Engineer: The target is bacterial Immunity protein 70: MAVGFKVGFLWYQIGSGDFLHCFFSTVAVNLENNSWGSRFPLIMNQLYQGSLESENVSKALIELNTIKEELRKISPNKVIWDIDDIKKLPPWGDNISKDITDLSNYFVTSDGEDFLTLFKHALEKSQELGLPIEIESL

The starting antibody Fv, numbered sequentially along each chain, is: VH: QVQLVQSGAEVKKPGASVKVSCKAFGYNFTVYWMHWVRQAPGQGLEWVGWIIPSNGETNYAQKFQGRVTMTRDTSISTAYMELSRLRSDDTAVYYCARPRPYPGSFDIWGQGTMVTVSS VL: DIQMTQSPSSVSASVGDRVTIACRASESVSKRLNWYQQRPGKAPQLLIYAASNLESGVPSRFSGSGSGTDFTLTINSLQPEDFATYYCQQSRSQRRTFGGGTKLEIK

Analyst: All structures and outcomes here are computed, not measured.

Engineer: What do heavy-chain S54Q and light-chain N53Y do? S54 hydrogen-bonds to the backbone of target W36, and N53 only grazes target M1.

Analyst: Predicted affinity rises, and this candidate becomes the parent sequence. Q54 rests against target S35 and S38, and Y53 against M1. Both larger side chains may add useful surface, but their effects can't be separated.

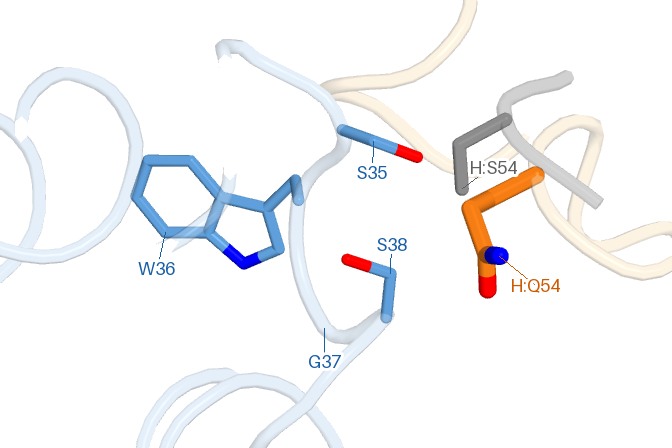
Heavy-chain S54Q near target S35, W36 and S38, with the old side chain gray, the new one orange and target residues blue. The close-ups each come from a single predicted structure, whose polar contacts are dashed; the description keeps to bonds found in a majority of the models.

Engineer: What about heavy-chain Y102I with light-chain Y49W? Y102 contacts target M1, V3, Y48 and I135 and hydrogen-bonds to the S137 backbone, while framework Y49 touches target M1.

Analyst: Computed binding drops sharply, so neither is kept. No reliable pose emerges. Isoleucine may fit poorly where a ring sat, or tryptophan may crowd target M1.

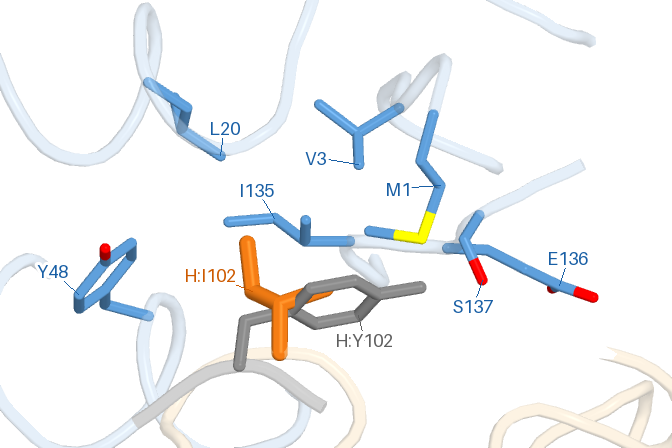
Heavy-chain Y102I with target M1, V3, Y48 and I135.

Engineer: And heavy-chain Y102E with light-chain K31N? K31 lies against target L138 and hydrogen-bonds to its backbone.

Analyst: This candidate scores far below the parent sequence and is dropped. The model cannot place it confidently. Glutamate probably suits neither the hydrophobic patch nor nearby target E136, though losing the lysine could also matter.

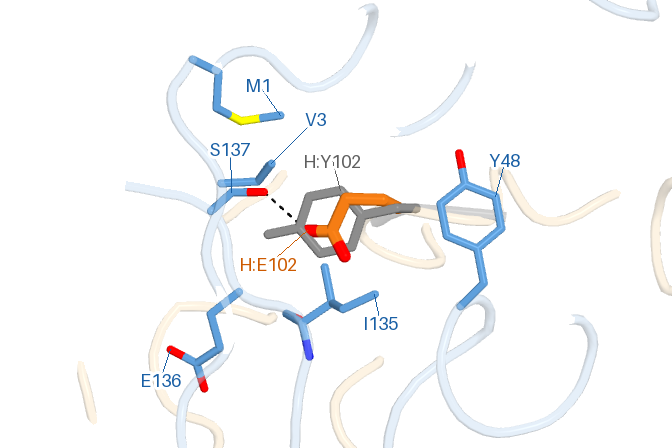
Heavy-chain Y102E beside target Y48, I135 and E136.

Engineer: Heavy-chain P101, in CDR-H3, sits against target Y48 and Q49. How does P101S fare?

Analyst: It is predicted to be strongly deleterious, so proline stays. The binding geometry becomes uncertain, perhaps because serine offers less packing surface and loosens the loop.

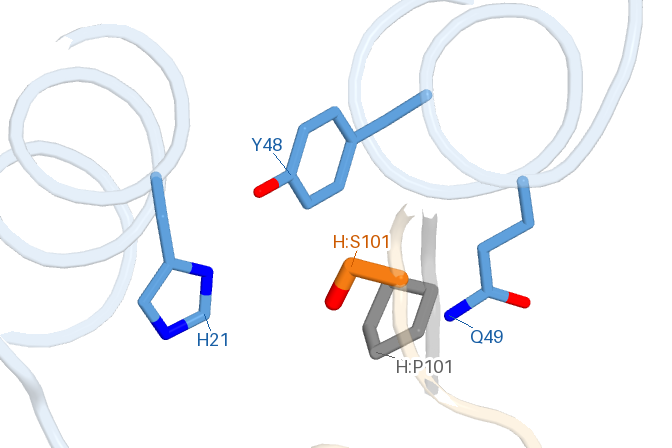
Heavy-chain P101S near target H21, Y48 and Q49.

Engineer: Suppose heavy-chain P99Q accompanies Y102F. P99 has no stable target contact, while Y102 has its hydrophobic contacts and bond to target S137.

Analyst: Computed binding goes up, and both mutations enter the parent sequence. Q99 hydrogen-bonds to target Q49. F102 loses the S137 bond but keeps the ring's contacts and adds target E136. The gain could come from either mutation or both.

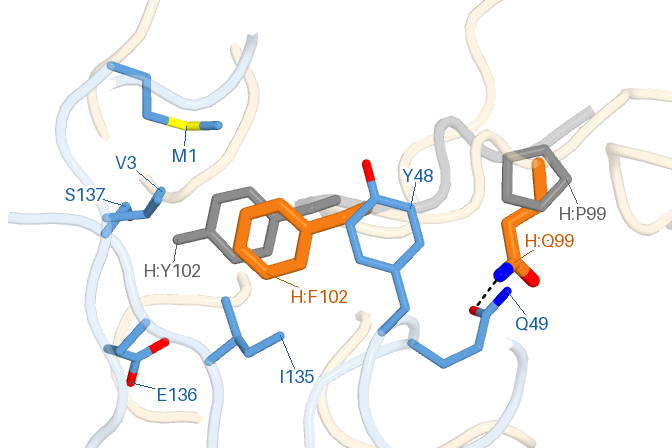
Heavy-chain Y102F and P99Q with target M1, Y48, Q49 and I135.

Engineer: In CDR-H1, heavy-chain V31 touches target W36 and I83. What happens with V31M?

Analyst: Predicted affinity falls, so valine remains. Methionine also reaches target N34, and heavy-chain W33 gains contact with target N45, but heavy-chain N28 loses its backbone hydrogen bond to target D84. The longer side chain may displace the loop.

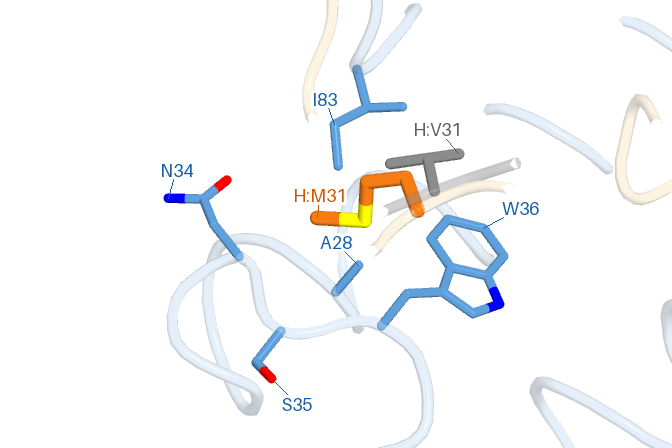
Heavy-chain V31M beside target N34, W36 and I83.

Engineer: Light-chain S30, in CDR-L1, hydrogen-bonds to target E136. What does S30R change?

Analyst: It is predicted to be neutral and isn't adopted. Arginine contacts target E134 and E136, forming a salt bridge with E134. Losses elsewhere may offset that: heavy-chain N28's bond to target D84, and light-chain R32's packing against target G50.

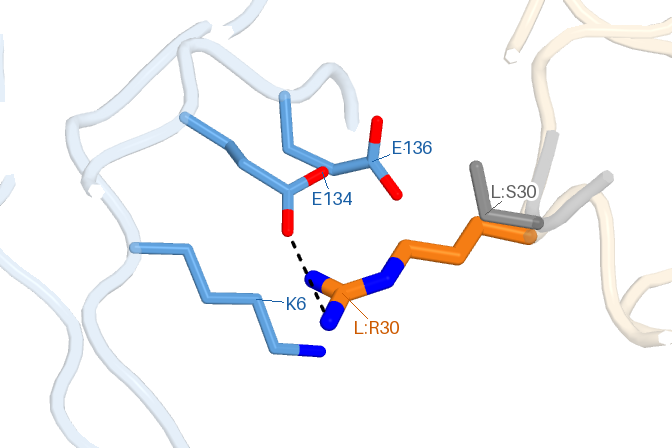
Light-chain S30R with target K6, E134 and E136.

Engineer: How about heavy-chain P101T with F102G? P101 now touches target Y48, and F102 meets target M1, V3, Y48, I135 and E136.

Analyst: By the model, this candidate is far less likely to bind, and it is discarded. It has no dependable pose. Deleting the ring plausibly empties the hydrophobic patch, and both mutations may make the loop more flexible.

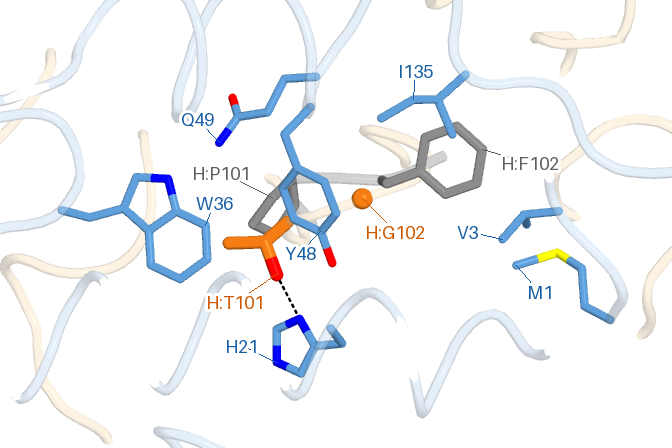
Heavy-chain F102G and P101T near target M1, W36, Y48 and I135.

Engineer: What if heavy-chain Q54S and F102Y restore those starting residues? Q54 now hydrogen-bonds to target S35 and touches S35 and S38, while F102 occupies the hydrophobic patch.

Analyst: The pair scores below the parent sequence, which stands. The bonds to the target's W36 and S137 backbones return, but light-chain R32 loses a salt bridge with target E136. Those bonds apparently don't repay the lost contacts, though neither reversion is isolated.

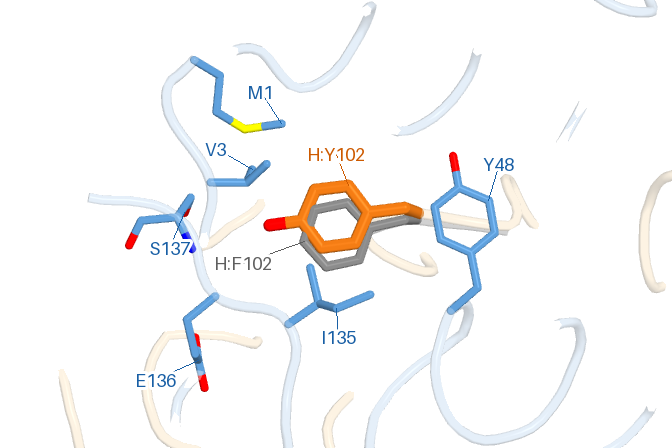
Heavy-chain F102Y beside target Y48, E136 and S137.

Engineer: And heavy-chain Q54N alone, shortening the CDR-H2 amide that meets target S35 and S38?

Analyst: Computed binding goes down, so glutamine stays. Asparagine hydrogen-bonds to target S35 and the W36 backbone but loses the packing against S35 and S38. Reach seems to matter more than extra hydrogen bonding.

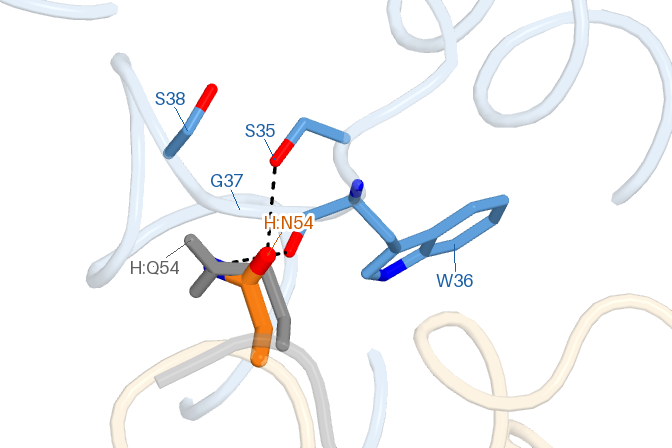
Heavy-chain Q54N with target S35, W36 and S38.

Engineer: What about heavy-chain Q54R with F102E, putting charges by target S35 and the patch around Y48?

Analyst: Predicted affinity falls steeply, and neither is retained. No trustworthy arrangement emerges. As in the earlier glutamate candidate, a charge on that patch is a plausible cause, but arginine's share is unknown.

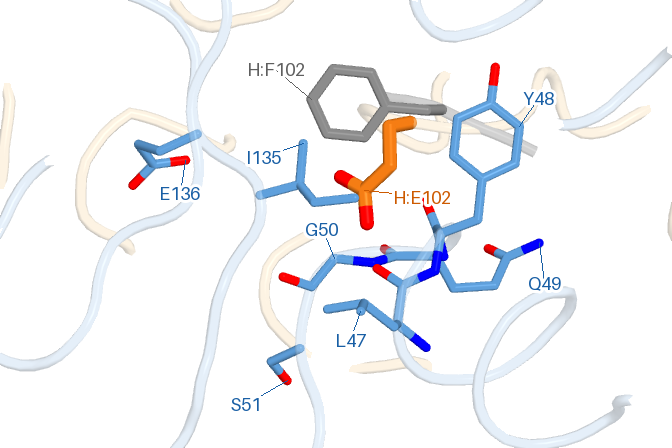
Heavy-chain F102E, overlaid on the parent sequence's pose, near target Y48, I135 and E136.

Engineer: Heavy-chain P101 still leans on target Y48. What comes of P101H?

Analyst: It is predicted to be beneficial and joins the parent sequence. Histidine contacts target W36 and Y48 and hydrogen-bonds to Q49. Heavy-chain F102 gains a backbone-to-backbone bond with target Y48, though it leaves V3, and heavy-chain N28 loses its bond to target D84. A polar ring likely suits these aromatic and amide neighbours.

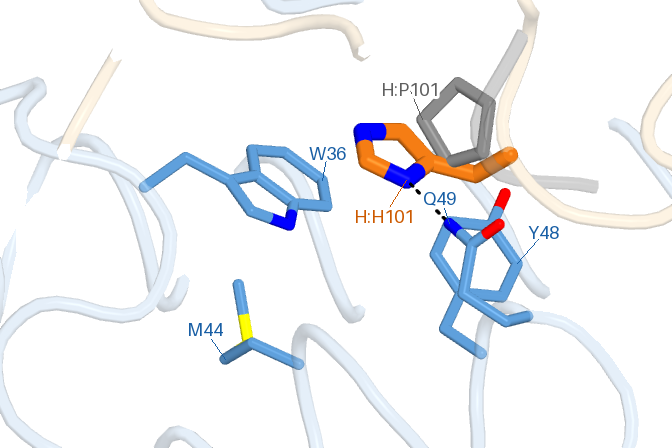
Heavy-chain P101H beside target W36, Y48 and Q49.

Engineer: Light-chain R32 touches target G50, hydrogen-bonds to the G50 and I135 backbones, and forms a salt bridge with E136. What does R32G do?

Analyst: Computed binding is about unchanged, and the parent sequence keeps arginine. Glycine makes no lasting contact, while heavy-chain N28 gains a bond to the target's N34 backbone. The contacts don't explain why so large a loss is tolerated.

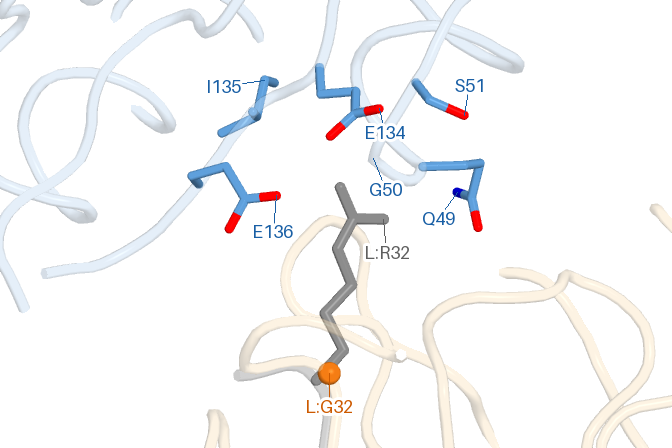
Light-chain R32G with target G50, I135 and E136.

Engineer: Heavy-chain Q54 now lies against target S35, W36 and S38, still bonding to S35. How does Q54I compare?

Analyst: It scores below the parent sequence and is set aside. Isoleucine touches only target S35, with no hydrogen bond. A branched hydrocarbon probably lacks the reach and polarity for this target loop.

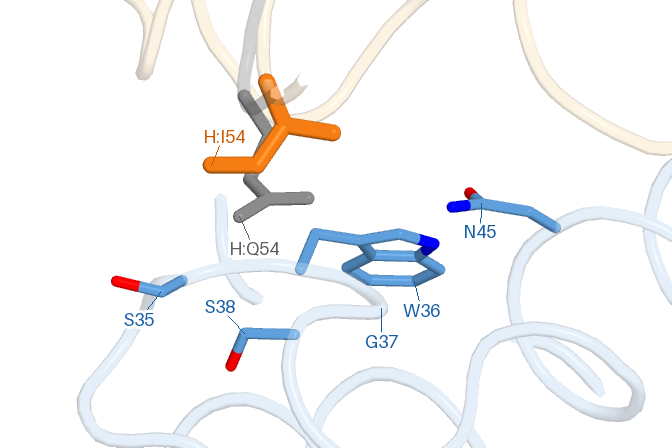
Heavy-chain Q54I near target S35, W36 and S38.

Engineer: Heavy-chain N28 only brushes target N34 at this point. What about N28M?

Analyst: Predicted affinity holds roughly level, and asparagine stays. Methionine settles against target N34 and I83, contacts that may be too peripheral to matter.

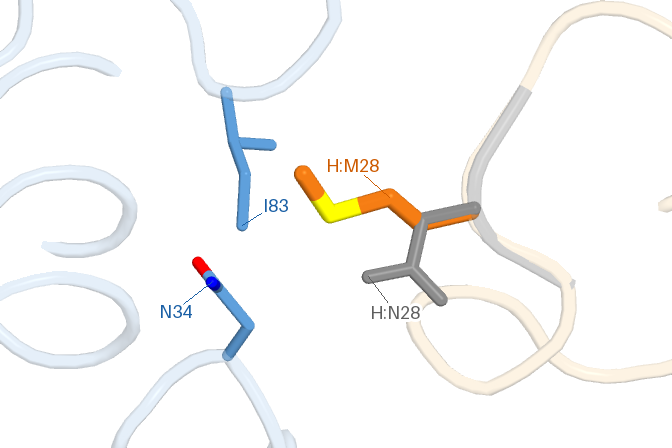
Heavy-chain N28M beside target N34 and I83.

Engineer: And heavy-chain H101V with light-chain K31Y? H101 contacts target W36, Y48 and Q49, and K31 touches target L138.

Analyst: The pair is predicted to be strongly deleterious and is dropped. Valine touches target H21, W36 and Y48 without bonding to Q49, and tyrosine meets target S137. Heavy-chain Q54 and F102 lose their hydrogen bonds to target S35 and Y48, respectively. That disrupted network may explain the fall, with either mutation contributing.

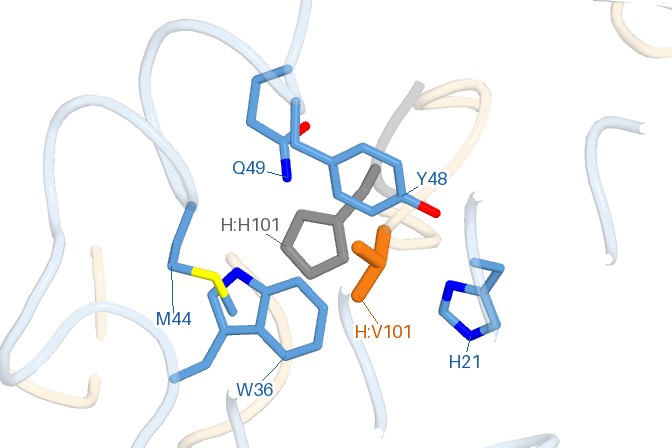
Heavy-chain H101V with target H21, W36, Y48 and Q49.

Engineer: Which candidate is best overall?

Analyst: The one carrying heavy-chain S54Q, P99Q, P101H and Y102F with light-chain N53Y. Its predicted binding is far above the start's, and its sequence is: VH: QVQLVQSGAEVKKPGASVKVSCKAFGYNFTVYWMHWVRQAPGQGLEWVGWIIPQNGETNYAQKFQGRVTMTRDTSISTAYMELSRLRSDDTAVYYCARQRHFPGSFDIWGQGTMVTVSS VL: DIQMTQSPSSVSASVGDRVTIACRASESVSKRLNWYQQRPGKAPQLLIYAASYLESGVPSRFSGSGSGTDFTLTINSLQPEDFATYYCQQSRSQRRTFGGGTKLEIK

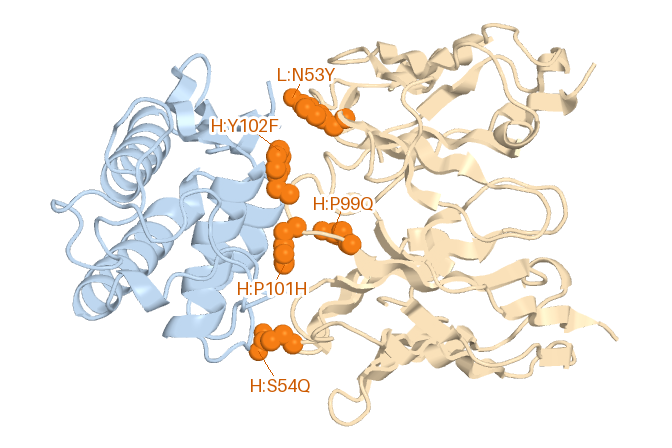
The final complex, with the target pale blue, the binder pale orange and side chains that differ from the start as orange spheres.

Engineer: What does this target want from a binder?

Analyst: The predictions favor an interface centred on CDR-H3. Heavy-chain 102 appears to need an aromatic ring against target M1, Y48 and I135. Histidine at heavy-chain 101, the only gain isolated to one mutation, combines packing against target W36 and Y48 with a bond to Q49. Glutamines at heavy-chain 99 and 54 reach target Q49 and S35, respectively. Heavy-chain 31 favors valine over methionine, and light-chain Y49 and Y53 cover target M1.

The predictions disfavor serine at heavy-chain 101, shorter or nonpolar residues at 54, and every candidate lacking a ring at 102, although each of those carries another mutation. Added contacts at heavy-chain 28 or light-chain 30 bring no clear computed gain, and light-chain R32 appears dispensable despite its extensive contacts.